Client: The target is the DUF4359 domain-containing protein from Edaphocola.

Target sequence: MKKWFAFLIIFILTGLTMWLTNPGQDKHEKAVAKAITEALSEEKVRLTEAGSLPPMLKELNEDMLDMMISPLVNQSVTREDYVVYSLTRLKLGAEDHRVGIGLFGKVFIAPQLKTTIKDNIQQYLK

Starting binder: HDLAEFLALFLKIAAGEDEPYYYFFLKTVQSADEYVNRNNDIKVIRNFLQFLEIAERHMDDRPEYKEIIRKLIADAKEKLKELQ

Predicted structure:
């Protein structure tokens, strides 16, 4: 009885903590923007090492890349609220995609974000 | 226009396509101006100003775009004075 009551209390406190720390829209937006900015910065490094990066892109730093994409990311991110956690959905063209999860005050972005982006921008590369 | 189009333009410019270059910088300037207006952090506004100066240097053959960027540079400098 006493052990069972302790487990129930722990479960309730965990649920309350998850509810109170469920990340908001702003945290979802910032996490996606950070992930995309990091992906663009990595691509810059790869192209620089291959000797094919245009001079204008060489002048751009990571903070500038973040500033360039953040307004568009903010418009493309939707937080899906599940009370004690939340999902990050990112609109790419006509479809949106689940790209992350908000849990315990943090947003975790799926490692497949780059692949999802590449698959959904093909129509614009013509 | 959305995020997917913007990211595709970045890849086209990285692949050496010059035609999207001016559109890319104009869209970027517009999006960054909206972002900076939501933000009163001096570091963020200085970053925007540095970006605008880069963009202005790449617009020598498009004086209409260069002039738009120069006006935004002046506005950003004025905002920095108000915050300092």
């Amino acid at each position: 009885m006493k052990k069972w009551f302790a487990f129930l209390i722990i479960f309730i406190l965990t649920g309350l903590t998850m509810w109170l720390t469920n990340p908001g829209q702003d945290k979802h937006e910032k996490a996606v923007a950070k992930a995309i900015t990091e992906a663009l910065s990595e691509e810059k490094v790869r192209l620089t090492e291959a000797g094919s990066l245009p001079p204008m892109l060489k002048e751009l730093n990571e903070d500038m890349l973040d500033m360039m994409i953040s307004p568009l990311v903010n418009q493309s991110v939707t937080r899906e609220d599940y009370v004690v956690y939340s999902l990050t959905r990112l609109k790419l063209g006509a479809e949106d995609h689940r790209v992350g999860i908000g849990l315990f005050g943090k947003v975790f972005i799926a490692p497949q974000l780059k692949t999802t982006i590449k698959d959904n921008i093909q129509q614009y590369l013509k | 226009h959305d995020l997917a189009e913007f990211l595709a333009l970045f890849l086209k410019i990285a692949a050496g396509e010059d035609e999207p270059y001016y559109y890319f910088f104009l869209k970027t300037v517009q999006s960054a101006d909206e972002y900076v207006n939501r933000n009163n952090d001096i570091k963020v506004i200085r970053n925007f100003l540095q970006f605008l100066e880069i963009a202005e240097r790449h617009m020598d053959d498009r004086p209409e775009y260069k002039e738009i960027i120069r006006k935004l540079i002046a506005d950003a400098k004025e905002k920095l004075k108000e915050l300092q």

Consultant: Every structure and outcome here is computed, so the verdicts reflect predicted interface quality rather than measured affinity.

Client: The first round changes binder Ala15 to Lys, in helix 1, where the alanine makes no stable target contact. What happens?

Consultant: It underperforms in silico, so the starting design remains the template. The lysine reaches target Leu125, but binder Leu3 and Ala4 lose contacts, which may outweigh that gain.

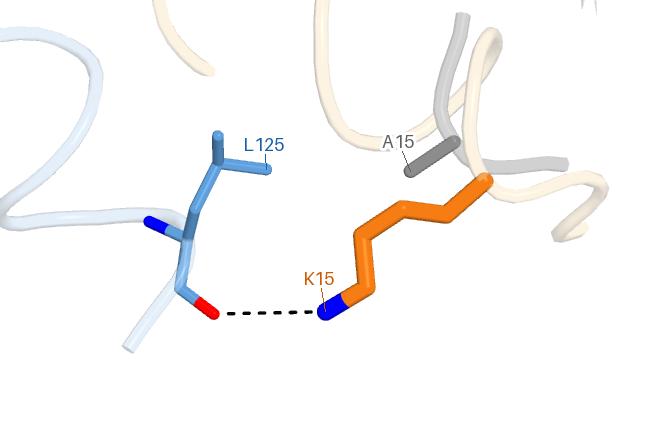
Ala15 to Lys beside target Leu125, with the old side chain gray, the new one orange and target residues blue. The close-ups each come from a single predicted structure, whose polar contacts are dashed; the description keeps to bonds found in a majority of the models.

Client: What about binder Leu11 to Met? This helix 1 leucine rests against target Leu125.

Consultant: The prediction is essentially unchanged, and Leu11 stays. Methionine touches target Glu43 instead, apparently trading one contact for another of similar value.

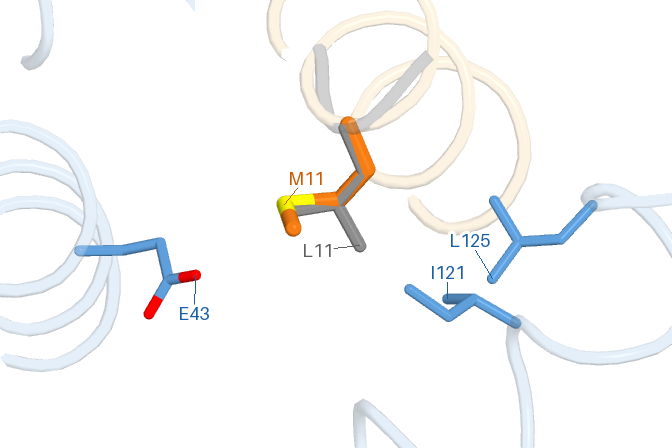
Leu11 to Met, with target Glu43, Ile121 and Leu125.

Client: In binder helix 3, Asn47 only grazes target Asn61, Asp63, Met64 and Met67. How does Asn47 to Ala fare?

Consultant: It comes out ahead in the prediction and becomes the template. Alanine settles against target Asp63 and Met64, and binder Val36 picks up target Met67. A small side chain that favors a helix probably lets these surfaces fit more closely.

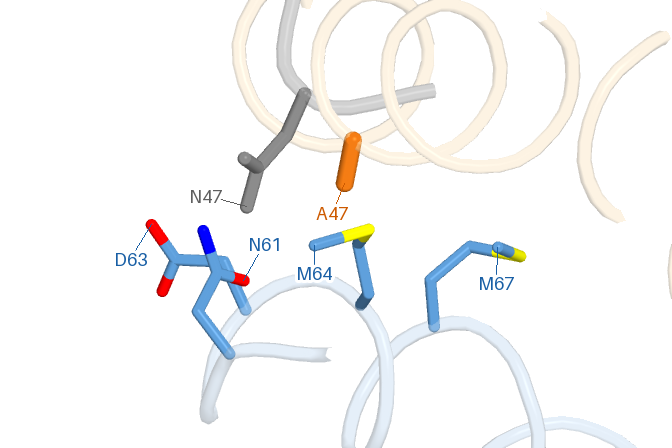
Asn47 to Ala, with target Asn61, Asp63, Met64 and Met67.

Client: Next, binder Ala15 to Lys comes with Tyr21 to Met. Ala15 has no lasting contact, while Tyr21, in helix 2, lies against target Pro54 and Met56.

Consultant: The pair is predicted to strengthen binding, and both edits enter the template. Met21 keeps only target Met56, and Lys15 finds no stable partner, so the contacts don't explain the gain. Lys15 alone was unfavorable on the earlier template, but Met21 never appears as a lone edit, so the credit is unresolved.

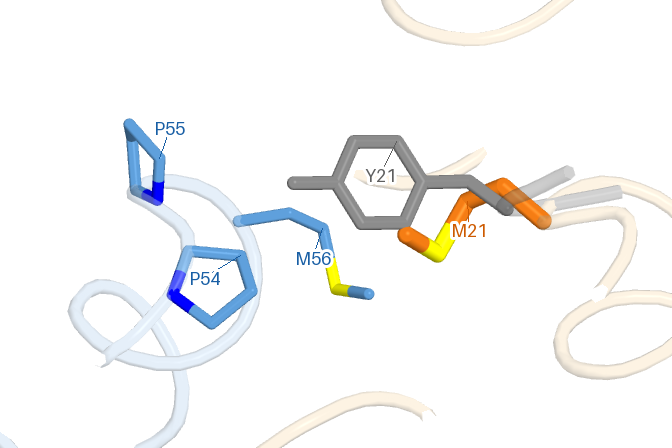
Tyr21 to Met, with target Pro54, Pro55 and Met56.

Client: And binder His58 to Tyr, in helix 3? The histidine touches target Met56.

Consultant: It comes out level, leaving the template as it is. Tyrosine keeps that contact and hydrogen-bonds to target Glu59. Binder Ala8 and Phe24 lose contacts, perhaps offsetting the new bond.

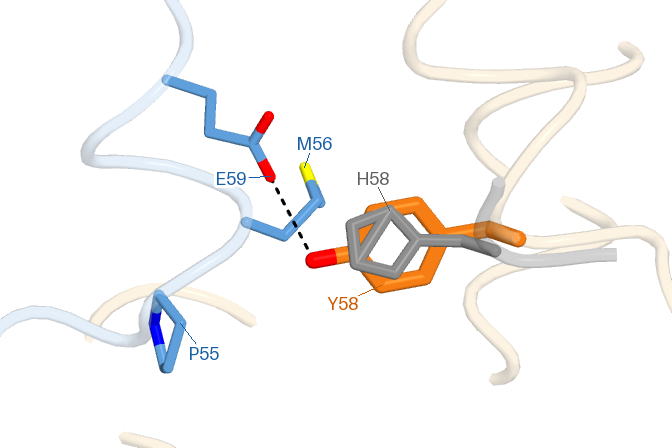
His58 to Tyr, with target Pro55, Met56 and Glu59.

Client: Binder Ala14, in helix 1, just brushes target Leu47, Ser52, Leu53, Pro54 and Leu57. What does Ala14 to Leu do?

Consultant: It falls far behind in the prediction and is dropped. Leucine does reach target Leu47 and Leu57, but binder Ala4, Glu5 and Ala8 lose target Tyr124, which now meets binder Leu11 and Lys15. On this template, the added bulk may seat the helix less favorably.

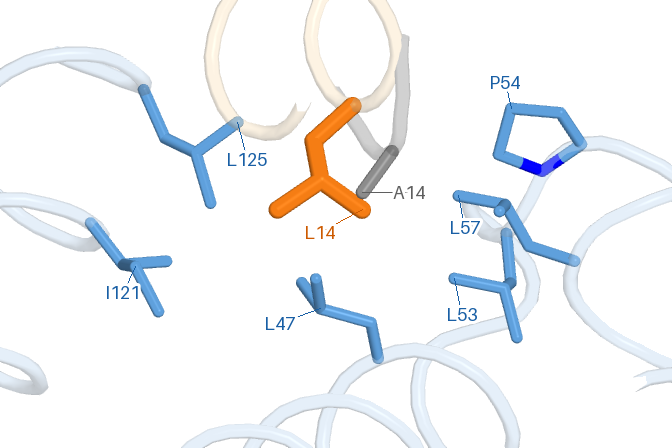
Ala14 to Leu, with target Leu47, Leu53, Pro54, Leu57, Ile121 and Leu125.

Client: Suppose binder Ala14 to Leu, at that same loose site, comes with Glu5 to Trp. Glu5, also in helix 1, leans on target Tyr124.

Consultant: That underperforms badly in silico, and neither edit is kept. Leu14 again meets target Leu47 and Leu57, while Trp5 has no consistent partner. Leu14 alone already causes a large setback here, so the tryptophan need not be at fault.

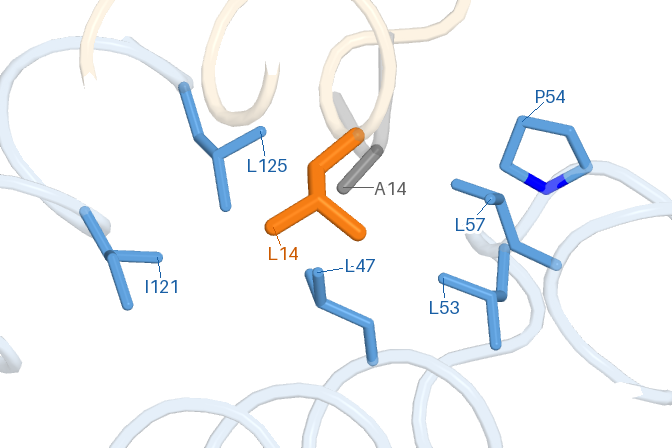
Ala14 to Leu in the round with Glu5 to Trp, showing target Leu47, Leu57 and Leu125.

Client: How about binder Phe10 to Asn with Phe48 to Tyr? Phe10, in helix 1, contacts target Leu40, Lys44 and Leu65, and Phe48, in helix 3, contacts target Met67.

Consultant: Together they are predicted to weaken binding sharply, so the template stands. Tyr48 retains target Met67, but Asn10 merely skims target Leu57. Replacing a large nonpolar ring with a short polar group among leucines is the likelier cause, though the edits aren't separated.

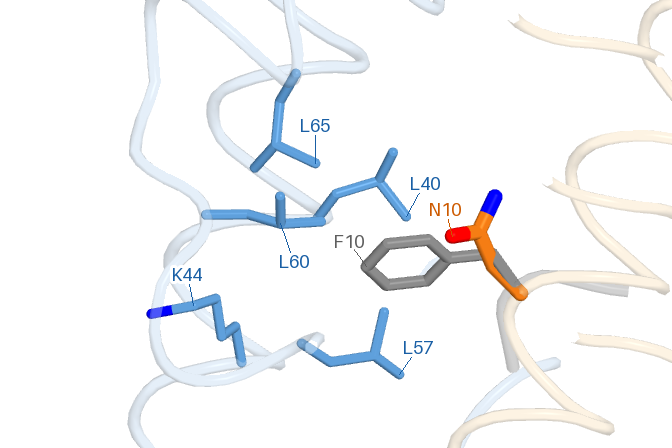
Phe10 to Asn, with target Leu40, Lys44, Leu57, Leu60 and Leu65.

Client: The next round combines binder Thr28 to Asn, Val44 to Thr and His58 to Tyr. Thr28, in helix 2, touches target Met68. In helix 3, Val44 hardly reaches target Met67, and His58 sits on target Met56.

Consultant: This combination outperforms the template in silico and replaces it. Asn28 keeps target Met68, Thr44 now rests on target Met67, and Tyr58 keeps target Met56 while hydrogen-bonding to Glu59. Tyr58 alone made no difference, so the gain seems to need at least one of the other edits, perhaps through a closer fit along the target's methionines.

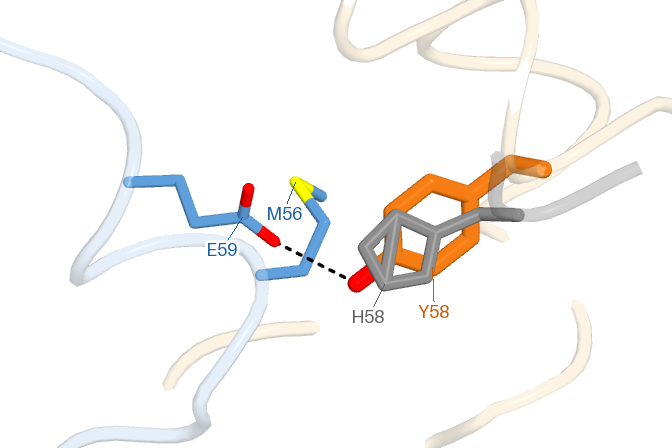
His58 to Tyr, with target Met56 and Glu59.

Client: What of binder Ala4 to Lys? This helix 1 alanine touches target Leu92.

Consultant: The prediction hardly moves, and Ala4 stays. Lysine keeps the same contact and adds none, suggesting room for a longer side chain but no partner for its charge.

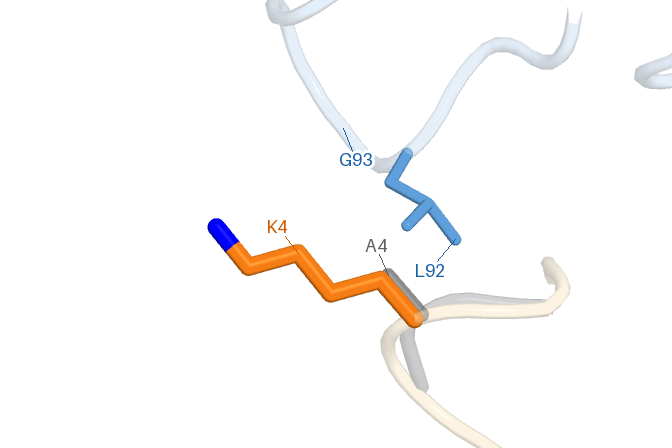
Ala4 to Lys, with target Leu92 and Gly93.

Client: Now binder Phe6 to Ile with Phe10 to Met, both in helix 1. Phe6 lies against target Met68, Ile69 and Leu72, and Phe10 against target Leu40, Lys44 and Leu57.

Consultant: The pair comes out behind in the prediction, so both phenylalanines remain. Ile6 holds only target Leu72, and Met10 exchanges its partners for target Met68. These nonpolar replacements probably cover less surface than the rings do, though either edit could be responsible.

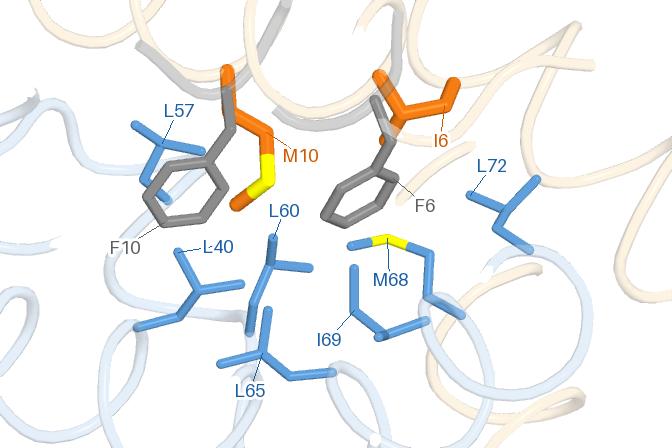
Phe6 to Ile and Phe10 to Met, with target Leu40, Leu57, Met68, Ile69 and Leu72.

Client: What does binder Ala14 to Leu do on the current template? The alanine sits loosely near target Leu47, Ser52, Pro54 and Leu57.

Consultant: This time it is predicted to strengthen binding, and Leu14 joins the template. It contacts target Leu125 as well as Leu47 and Leu57, gathering three leucines around one nonpolar side chain. The template has gained Asn28, Thr44 and Tyr58 since the earlier attempts, and these may position the binder so that leucine fits. An edit's value can depend on the rest of the design.

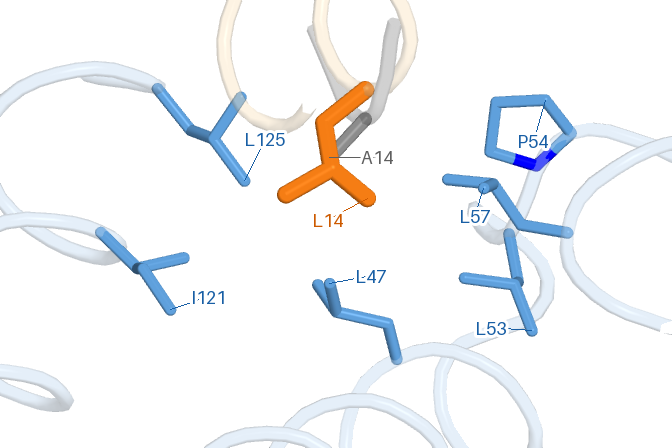
Ala14 to Leu on the template from round nine, with target Leu47, Leu57 and Leu125.

Client: Binder Tyr58 touches target Met56 and hydrogen-bonds to target Glu59. What about Tyr58 to Phe?

Consultant: It underperforms in silico, and Tyr58 is retained. Phenylalanine preserves the contact with target Met56 but lacks the hydroxyl for Glu59. That bond seems useful here, although gaining it gave no net benefit in round five.

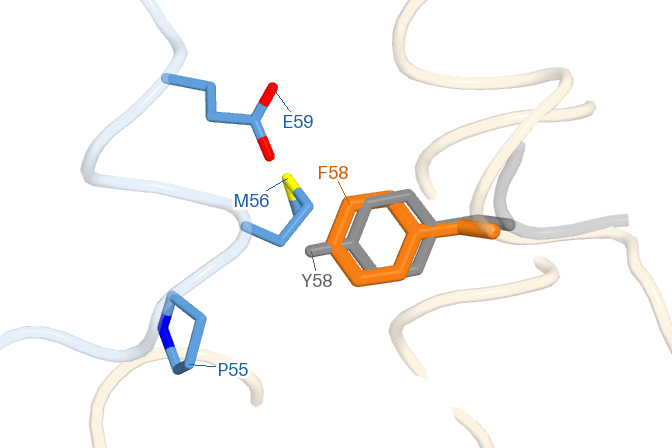
Tyr58 to Phe, with target Pro55, Met56 and Glu59.

Client: And binder Leu14 to Phe, where the leucine meets target Leu47, Leu57 and Leu125?

Consultant: The prediction puts it far behind, so Leu14 stays. The ring touches target Met56 and Leu57 but loses Leu47 and Leu125, and binder His1 loses its contacts too. The site probably cannot accommodate a broad, rigid ring in the leucine's place.

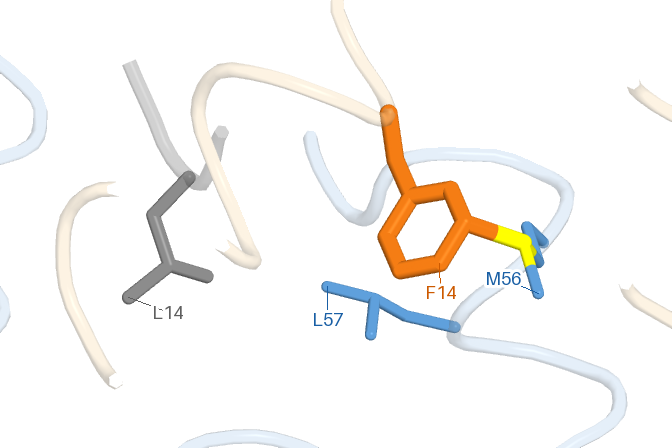
Leu14 to Phe, with target Met56 and Leu57 and the old binder laid onto the new pose.

Client: How does binder Phe25 to Leu compare? This helix 2 ring rests on target Met56.

Consultant: The two are about even in silico, and the template keeps Phe25. Leucine makes the same contact, so a nonpolar side chain seems sufficient without being aromatic.

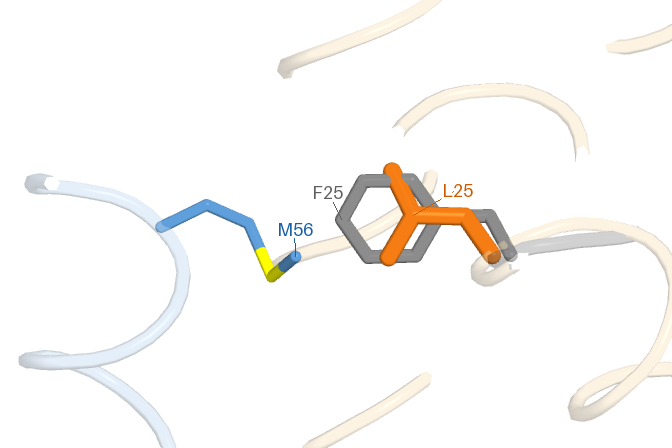
Phe25 to Leu beside target Met56.

Client: Binder Lys15 now lies against target Tyr124 and hydrogen-bonds to its backbone. What follows from Lys15 to Phe?

Consultant: Binding is predicted to weaken greatly, and the edit is discarded. Phe15 finds no stable contact, the binder shifts on the target, and binder His1, Phe6 and Phe10 each lose an interaction. Earlier templates manage with alanine here, so the ring's bulk may matter alongside the lost bond.

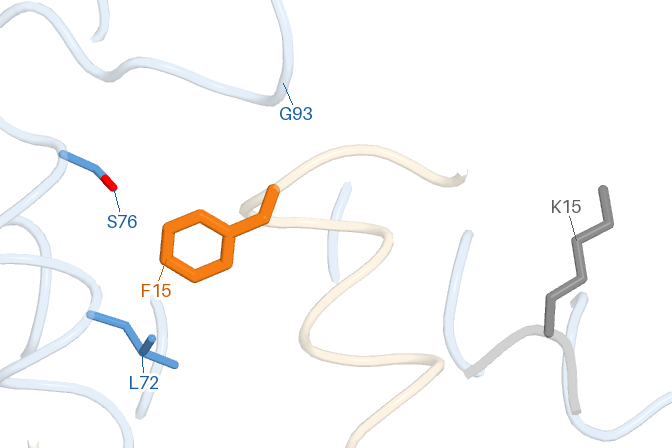
Lys15 to Phe, with target Leu72, Ser76 and Gly93 and the old binder laid onto the new pose.

Client: What about binder Arg57 to Tyr? The arginine, in helix 3, forms a salt bridge with target Glu59.

Consultant: It underperforms by a wide margin in silico, so Arg57 remains. Tyrosine makes no lasting target contact. Losing the positive charge opposite the glutamate is the likely reason.

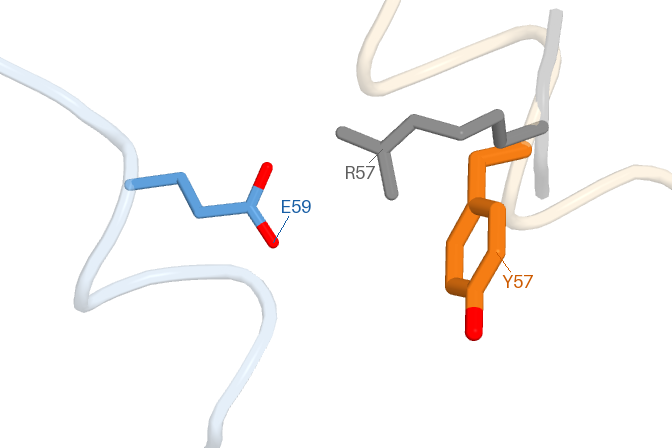
Arg57 to Tyr beside target Glu59.

Client: And binder Phe51 to Val? This helix 3 ring contacts target Leu60, Met64, Met67 and Met68.

Consultant: It comes out far behind in the prediction and is not adopted. Valine still touches the three methionines but loses target Leu60, as does binder Phe24. It probably leaves this hydrophobic patch underfilled, and its branched shape suits a helix less well.

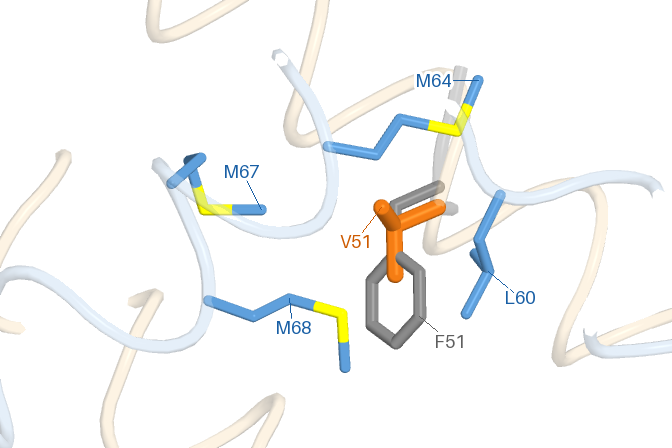
Phe51 to Val, with target Leu60, Met64, Met67 and Met68.

Client: Which design is best overall?

Consultant: The template from round twelve, which far outperforms the start in silico and has a confidently predicted interface. It carries Ala14 to Leu, Ala15 to Lys, Tyr21 to Met, Thr28 to Asn, Val44 to Thr, Asn47 to Ala and His58 to Tyr.

Final binder: HDLAEFLALFLKILKGEDEPMYYFFLKNVQSADEYVNRNNDIKTIRAFLQFLEIAERYMDDRPEYKEIIRKLIADAKEKLKELQ

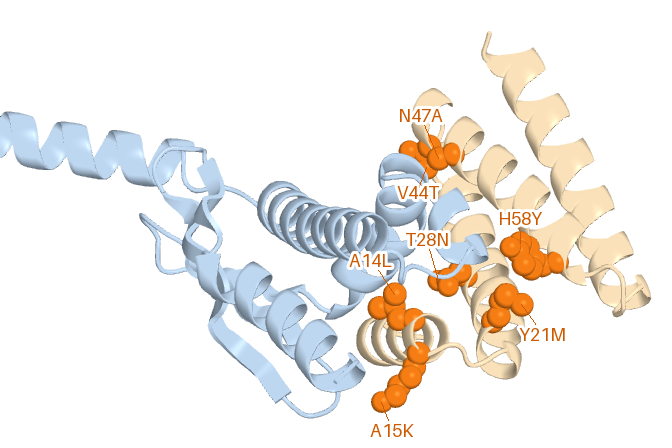
The whole final complex, with the target pale blue, the binder pale orange and side chains that differ from the start as orange spheres.

Client: So what does this target want from a binder?

Consultant: The predictions favor a broad hydrophobic face with side chains sized to their sites. In binder helix 1, that means Phe6 against target Met68, Ile69 and Leu72, and Phe10 against target Leu40 and Leu57. Binder Leu14 suits target Leu47, Leu57 and Leu125, but only on the template carrying Asn28, Thr44 and Tyr58. In helix 3, they favor the large Phe51 over target Leu60, Met64, Met67 and Met68, and the small Ala47 beside target Asp63 and Met64.

They also favor polar partners around that face: binder Arg57 and Tyr58 for target Glu59 and, in the final design, binder Lys15 for the backbone of target Tyr124. Binder positions 4, 11 and 25 each tolerate the one alternative tried. The predictions argue against phenylalanine at binder positions 14 and 15, shrinking Phe51, and removing the charge at 57 or the hydroxyl at 58. Less certainly, since those edits came in pairs, they discourage giving up the rings at 6 and 10.